# Fitting a minibinder to a DUF1273 protein

A tyrosine sits among leucines and charged side chains on a largely helical face of the target, a DUF1273 domain-containing protein from Bacillota. All structures and binding effects described here are computed, and none has been measured.

Target: MRKDITEYKMATITGRQLKIEQTELPENIRRVAFTGHRDLKKYPDFSALKLYEAAEKCILRGAKEFYCGMARGFDLLAGECVLSLKKLYPDIKLVAYIPFETQYETMTDEEIARYMHLKDCADPLLSETFFDSYVRWCMTYRDDRLVEKADVLIAFLREEKGGTAYTVKKFLRKKGDAVLYV

Starting binder, 72 residues: MSEDLTDEELEEEVKEMAIEELKENESFFLGDFESIYKNLMEFFDERPASEEQVKRAMRVYIVVVLEHLIER

Folding the sequences together gives this model.
């Protein structure tokens, strides 16, 4: 499937090989959202350095609020990246956008420990849990809320279909082309 | 005489420090993130470093920790 984005300099439209280079970001960023795949081990080209650089670039452009969907895989690592960067930039906030109360119930024990740590550190005023229990469209609802909040989207996209592709497409349609592909 | 580390020497020492701390922590939880951070701050208390070197070291340290979490 083709994504309808504005190519800045070298971003790949399919997302198969993405680099965060020469992307023009808005001069004033306040809110950043993350979207990415649930199983990072499937994608050996994932780079924690690129994630760090993308998040820090946003911070240096004024970003204060980092919205995380709290899913396994990319989301957990992105949240941990934000908490780590908070050591250097104490004013930034992690915001947890949780689709339903027991989102963690299918995670491994290690993933649950990471999830609960992130949730404990997230800003309690800005964070939200949208549903008490699973409903079929809760993930899409959460993703729509991420898109609405974000000035910039940091995306780990390697598949043409799925929740990550949906979120990126919606952001491009509704918010513009400020997507940092990691 | 100055005993300042080059950028490359600093990065290698910080990388080794973070890797050794992670190996000593058998827990799957990232509790050692705070201990690695503490060790890094003590490292700079004992050695002169510019603000830019501290930021560079923090980048190396954070990336090592994040890569460790992927491998788990």
């Amino acid at each position: 499937m083709r994504k309808d984005i504005t190519e800045y300099k070298m971003a790949t439209i399919t997302g198969r090989q993405l680099k965060i280079e020469q992307t023009e970001l808005p001069e004033n960023i306040r809110r950043v959202a993350f979207t990415g795949h649930r199983d990072l081990k499937k994608y050996p080209d994932f780079s924690a350095l690129k994630l760090y650089e993308a998040a820090e670039k946003c911070i240096l452009r004024g970003a204060k609020e980092f919205y995380c969907g709290m899913a396994r895989g990319f989301d957990l690592l992105a949240g941990e990246c934000v908490l780590s960067l908070k050591k250097l930039y104490p004013d930034i906030k992690l915001v947890a956008y949780i689709p339903f109360e027991t989102q963690y119930e299918t995670m491994t024990d290690e993933e649950i420990a990471r999830y609960m740590h992130l949730k404990d550190c997230a800003d309690p005023l800005l964070s939200e849990t949208f549903f008490d229990s699973y409903v079929r469209w809760c993930m899409t609802y959460r993703d729509d809320r991420l898109v609405e909040k974000a000035d910039v989207l940091i995306a780990f996209l390697r598949e043409e279909k799925g929740g990550t592709a949906y979120t990126v497409k919606k952001f491009l349609r509704k918010k513009g082309d400020a997507v940092l592909y990691v | 005489m100055s005993e300042d580390l080059t950028d490359e020497e600093l990065e290698e020492e910080v990388k080794e420090m973070a890797i050794e701390e992670l190996k000593e922590n058998e827990s799957f939880f990232l509790g050692d993130f705070e201990s690695i951070y503490k060790n890094l701050m003590e490292f700079f208390d004992e050695r002169p470093a510019s603000e830019e070197q501290v930021k560079r070291a923090m980048r190396v340290y954070i990336v090592v920790v994040l890569e460790h979490l992927i491998e788990r």

The binder's third helix runs past that tyrosine, the target's Tyr52, and sets Leu66 and Ile70 against target Leu77. Binder Glu34 forms a salt bridge with target Lys87. Each trial substitutes binder residues in the working design, the best so far.

## Trial 1

Glutamate 3 goes to lysine, phenylalanine 28 to glutamate and phenylalanine 33 to alanine. Only Phe33 touches the target, at Ser84 and Lys87. The variant looks like a worse binder in the prediction and is dropped. Ala33 keeps both neighbors but offers less surface, a possible cost that cannot be separated from the two charge changes.

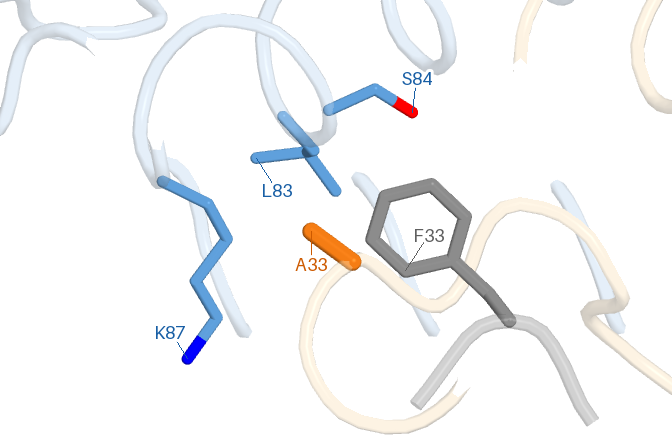
Phenylalanine 33 to alanine by target Leu83, Ser84 and Lys87, with the old binder overlaid on the new pose (old side chain gray, new orange, target residues blue). Each close-up shows one of several predicted models, with close polar atoms joined by dashes; the text follows the consensus of the predictions, so the two can differ.

## Trial 2

Arginine 72, salt-bridged to target Glu110, goes to glutamine. With glutamine in place, the binder is predicted to outbind the starting sequence and becomes the working design. Gln72 only grazes target Lys41 and Glu110, while binder Leu30 gains target Leu83. Perhaps a neutral residue sits more easily near Lys41, and an exposed salt bridge is worth little.

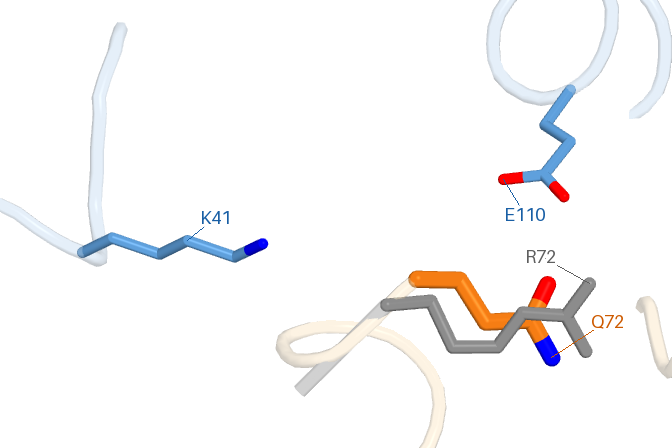
Arginine 72 to glutamine, with target Lys41 and Glu110.

## Trial 3

Valine 65, which has no lasting target contact, goes to tyrosine. The computed effect is detrimental, so valine stays. The ring finds no partner, and binder Phe29 and Leu30 lose target His117 and Leu83, suggesting that the bulk disturbs their loop.

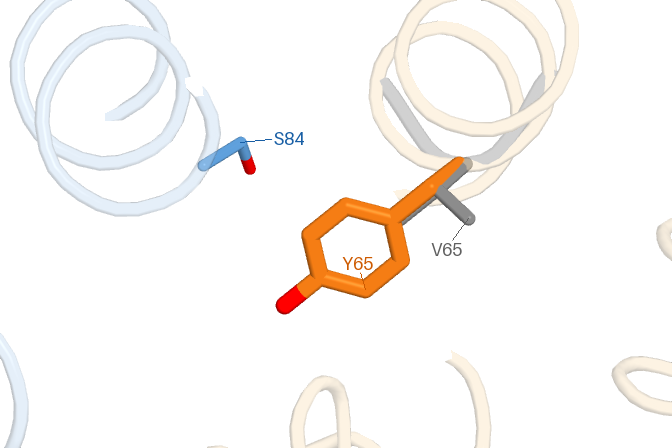
Valine 65 to tyrosine, with target Ser84.

## Trial 4

Leucine 30 goes to isoleucine, aspartate 45 to glutamate and methionine 58 to phenylalanine. Leu30 rests on target Glu80 and Leu83, Met58 on Leu88, and Asp45 on nothing. The variant is predicted to bind better, and all three are kept.

Ile30 now meets target Ala113 and His117, and Phe58 spans Lys87 and Leu88. Binder Phe28 also settles against target Glu110 and Ala113, and the Gly31 backbone hydrogen-bonds to His117. A reseated loop and a broader hydrophobic contact are both plausible contributors.

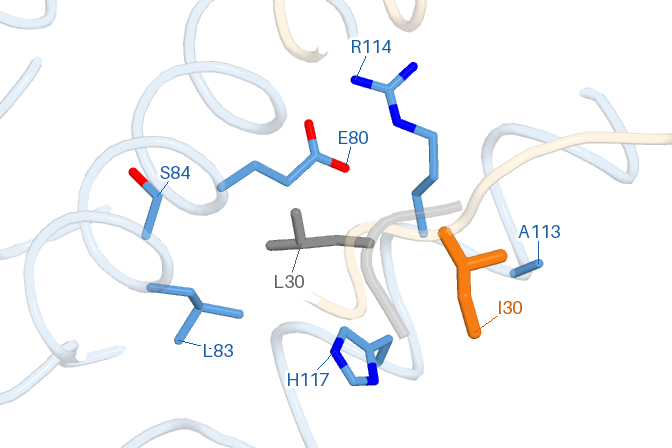
Leucine 30 to isoleucine, with target Glu80, Leu83, Ser84, Ala113, Arg114 and His117.

## Trial 5

Glutamine 72, brushing target Glu110 and Arg114, goes back to arginine. The modelled binder underperforms the working design, so glutamine stays. The Glu110 salt bridge returns, but binder Leu69 loses its backbone hydrogen bond to target Arg114. As in trial 2, the charge pair apparently fails to pay for itself.

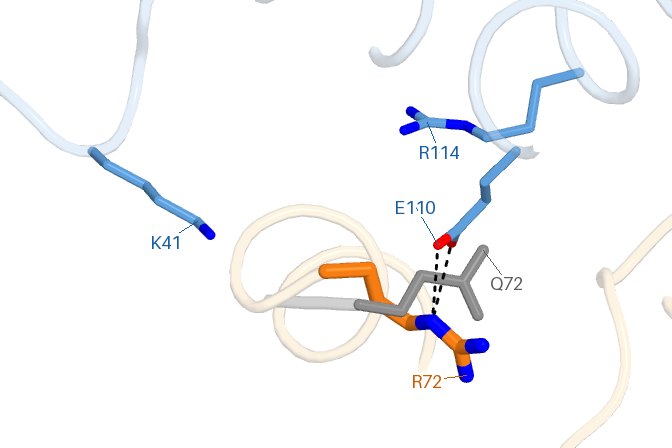
Glutamine 72 to arginine, with target Lys41, Glu110 and Arg114.

## Trial 6

Aspartate 32 goes to asparagine, tyrosine 37 to phenylalanine and lysine 55 to arginine. Asp32 grazes target His117, Tyr37 lies against Lys87, and Lys55 hydrogen-bonds to Tyr89. The predicted effect is unfavorable, and none is kept. Phe37 holds Lys87, but Arg55 lacks the hydrogen bond, and binder Phe28 and Ile30 leave target Ala113. Either loss could matter.

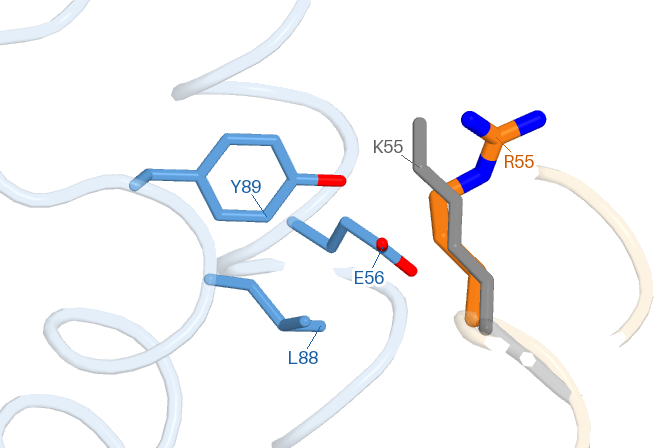
Lysine 55 to arginine, with target Glu56, Leu88 and Tyr89.

## Trial 7

Aspartate 32, at the edge of target His117, goes to asparagine alone. This looks like a far worse binder in the model and is discarded. Asn32 makes no stable contact, binder Phe28 loses target Glu110 and Ala113, and Ile30 loses Ala113. The carboxylate may help position the loop, though the contacts do not explain why the penalty exceeds that of trial 6.

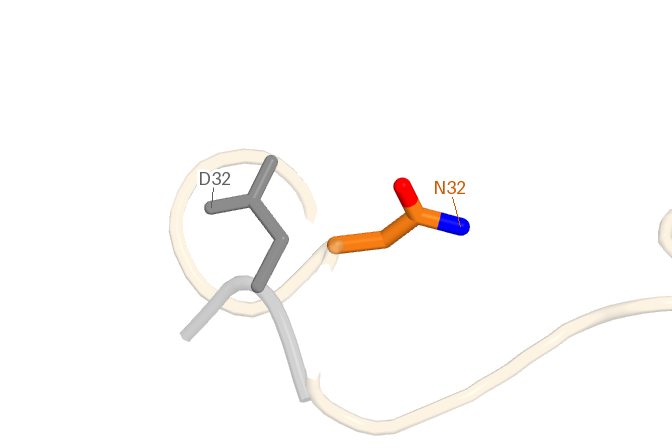
Aspartate 32 to asparagine, with no target residue near enough to draw.

## Trial 8

Phenylalanine 33 goes to serine, glutamate 34 to aspartate and glutamine 72 to arginine. Phe33 covers target Glu80, Leu83 and Ser84, Glu34 pairs with Lys87, and Gln72 skims Glu110 and Arg114. The binder is expected to fall short of the working design and is set aside. Asp34 preserves the salt bridge, but Ser33 loses contact. The missing ring may hurt, although Arg72 is already unfavorable alone.

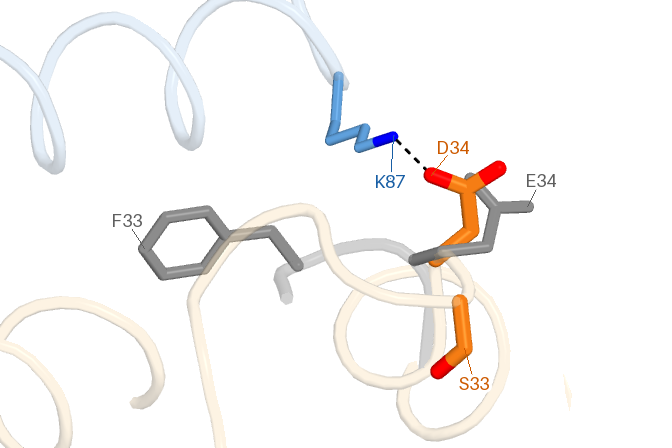
Phenylalanine 33 to serine and glutamate 34 to aspartate by target Lys87, with the old binder overlaid on the new pose.

## Trial 9

Phenylalanine 33 goes to threonine, arginine 59 to glycine and isoleucine 62 to tyrosine. Phe33 lies on target Glu80, Leu83 and Ser84, Arg59 on Leu49 and Tyr52, and Ile62 on Tyr52 and Ser84. The computed effect is strongly detrimental, and the set is dropped. Thr33 and Gly59 hardly reach the target, and Tyr62 retains only Ser84. Packing thins at all three positions, and glycine may also weaken the helix.

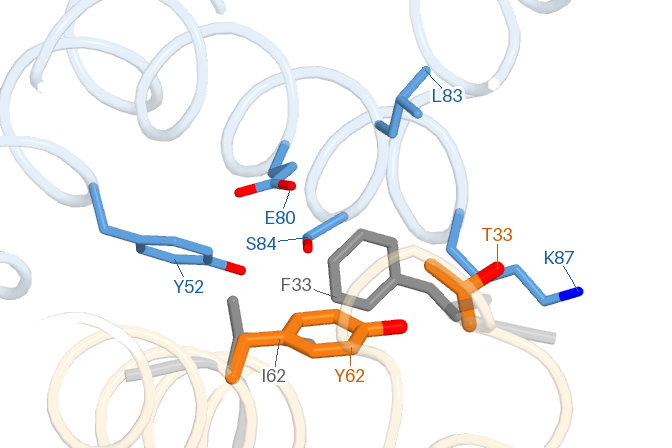
Phenylalanine 33 to threonine and isoleucine 62 to tyrosine, with target Tyr52, Glu80, Leu83, Ser84 and Lys87.

## Trial 10

Phenylalanine 58 goes to leucine, valine 63 to methionine and glutamate 67 to glutamine. Phe58 contacts target Lys87 and Leu88, Val63 contacts Ala48 and Leu49, and Glu67 grazes Ala48. The variant is predicted to bind far worse and is not kept. It cannot be placed reliably on the target, so no contacts are available to explain the loss.

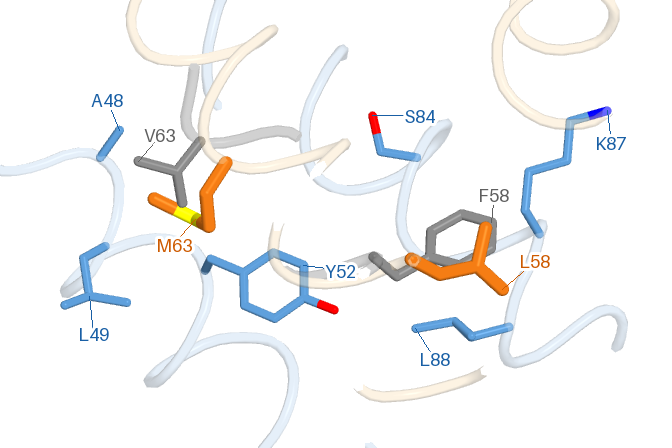
Valine 63 to methionine and phenylalanine 58 to leucine, with target Ala48, Leu49, Tyr52, Ser84, Lys87 and Leu88.

## Trial 11

Lysine 55 goes to arginine, valine 63 to leucine and isoleucine 70 to methionine. Lys55 hydrogen-bonds to target Tyr89, Val63 sits on Ala48 and Leu49, and Ile70 nestles among Leu40, Phe46 and Leu77. The modelled binder falls far behind the working design, which stands. Arg55 pairs with target Glu56, and Leu63 and Met70 inherit the old partners, but binder Leu69 loses target Leu77 and Gly31 its bond to His117. Longer side chains may shift the helix.

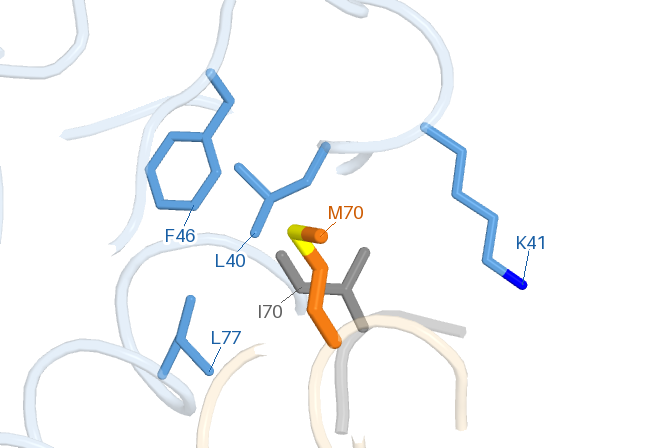
Isoleucine 70 to methionine, with target Leu40, Lys41, Phe46 and Leu77.

## Trial 12

Glutamate 13, in the first helix and clear of the target, goes to methionine. The predicted effect is about neutral, and glutamate stays. Met13 makes no contact either, which probably explains the indifference, although binder Ile30 slips off target His117.

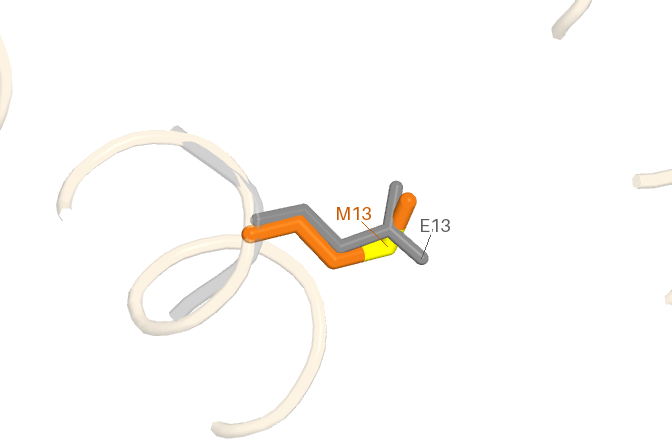
Glutamate 13 to methionine, with no target residue within drawing range.

## Trial 13

Phenylalanine 28 goes to tryptophan, arginine 59 to histidine and glutamate 71 to proline. Phe28 touches target Glu110 and Ala113, Arg59 touches Leu49 and Tyr52, and Glu71 brushes Lys41. The prediction is of a much poorer binder, so none is retained. Pro71 leans on Lys41, but Trp28 only skims Glu110 and His59 loses Leu49. Reduced packing and a proline in the helix could both contribute.

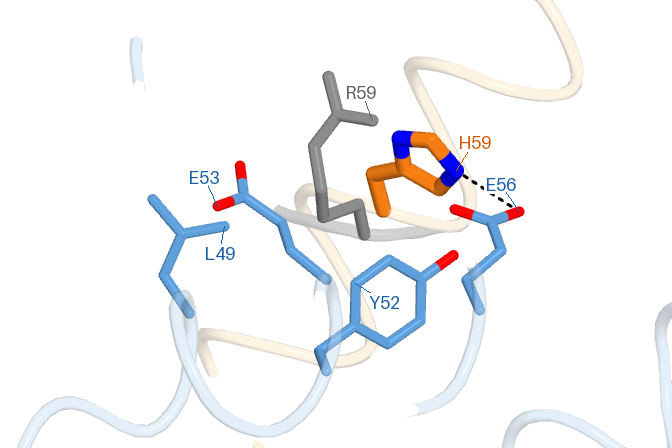
Arginine 59 to histidine, with target Leu49, Tyr52, Glu53 and Glu56.

## Trial 14

Isoleucine 36 goes to methionine, serine 50 to asparagine and isoleucine 62 to serine. Only Ile62 contacts the target, at Tyr52 and Ser84. With these in place, the binder is predicted to outbind the working design and replaces it.

Ser62 stays against Tyr52 and hydrogen-bonds to Ser84, Met36 reaches Ser84 and Lys87, and Asn50 stays clear. The small hydroxyl side chain may satisfy Ser84 while leaving room for the flexible methionine, but neither is tested alone.

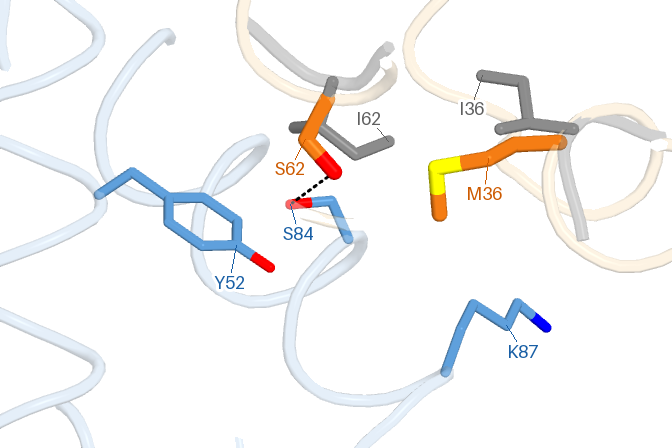
Isoleucine 62 to serine and isoleucine 36 to methionine, with target Tyr52, Ser84 and Lys87.

## Trial 15

Phenylalanine 29 goes to asparagine, serine 35 to proline and methionine 41 to tyrosine. Only Phe29 touches the target, lightly, at Arg114. The computed effect is strongly unfavorable, and all are dropped. The new residues make glancing contacts at most, while binder Phe28 loses target Glu110 and Ala113, and Ile30 loses His117. The loop may depend on these positions for its shape.

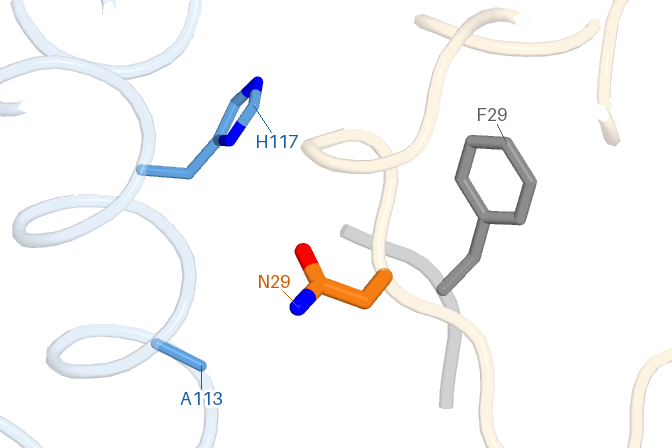
Phenylalanine 29 to asparagine, with target Ala113 and His117.

## Trial 16

Aspartate 32 goes to tryptophan, leucine 69 to phenylalanine and glutamine 72 to valine. Asp32 rests on target His117, and Gln72 hydrogen-bonds to Glu110. Leu69 touches Leu77, Glu80 and Arg114, bonding to the last through its backbone. The variant looks like a weaker binder in the model and is not adopted. Trp32 moves to target Ser84 and Phe69 keeps its neighbors, but both hydrogen bonds vanish, a plausible part of the cost.

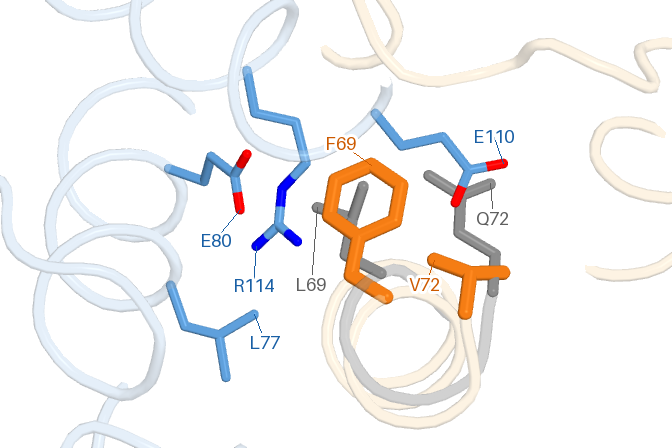
Leucine 69 to phenylalanine and glutamine 72 to valine, with target Leu77, Glu80, Glu110 and Arg114.

## Trial 17

Methionine 36 goes to phenylalanine, serine 62 to aspartate and leucine 69 to phenylalanine. Met36 lies on target Ser84 and Lys87, Ser62 touches Tyr52 and bonds to Ser84, and Leu69 meets Leu77, Glu80 and Arg114. The binder is predicted to underperform badly, and the working design stands. Phe36 loses the target, Asp62 bonds to Tyr52 instead, and Phe69 leaves Leu77. The rings may fit poorly, and a carboxylate may be costly to bury.

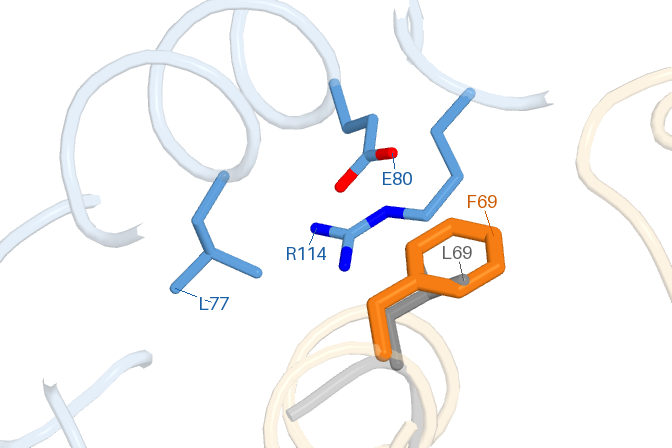
Leucine 69 to phenylalanine, with target Leu77, Glu80 and Arg114.

## What the target wants

The best design comes from trial 14 and is predicted to bind far better than the start, with a confidently modelled interface. It carries Ile30, Met36, Glu45, Asn50, Phe58, Ser62 and Gln72.

Final binder: MSEDLTDEELEEEVKEMAIEELKENESFFIGDFESMYKNLMEFFEERPANEEQVKRAFRVYSVVVLEHLIEQ

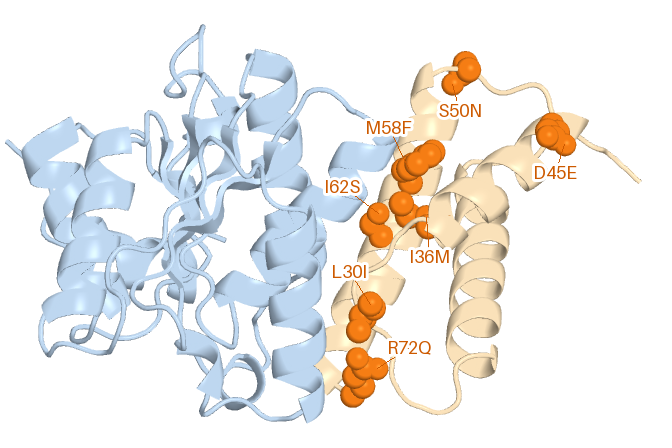
The final complex, with the target pale blue, the binder pale orange and side chains that differ from the start as orange spheres.

The predictions favor an aliphatic face on the binder's third helix: Val63 on target Ala48 and Leu49, Leu66 and Leu69 around Leu77, and Ile70 against Leu40 and Phe46. Binder Arg59 supplies a long side chain across target Leu49 and Tyr52.

Around target Ser84, Lys87 and Leu88, they favor rings at binder positions 33, 37 and 58, methionine at 36, an acid at 34 and a small hydroxyl at 62. Binder Phe28, Ile30 and Asp32 hold the loop against target Ala113 and His117.

Single substitutions argue against arginine at 72, tyrosine at 65 and asparagine at 32. More tentatively, since the evidence comes from combinations, the predictions disfavor shrinking 33 or 59, enlarging 63 or 69, and putting proline in the helices.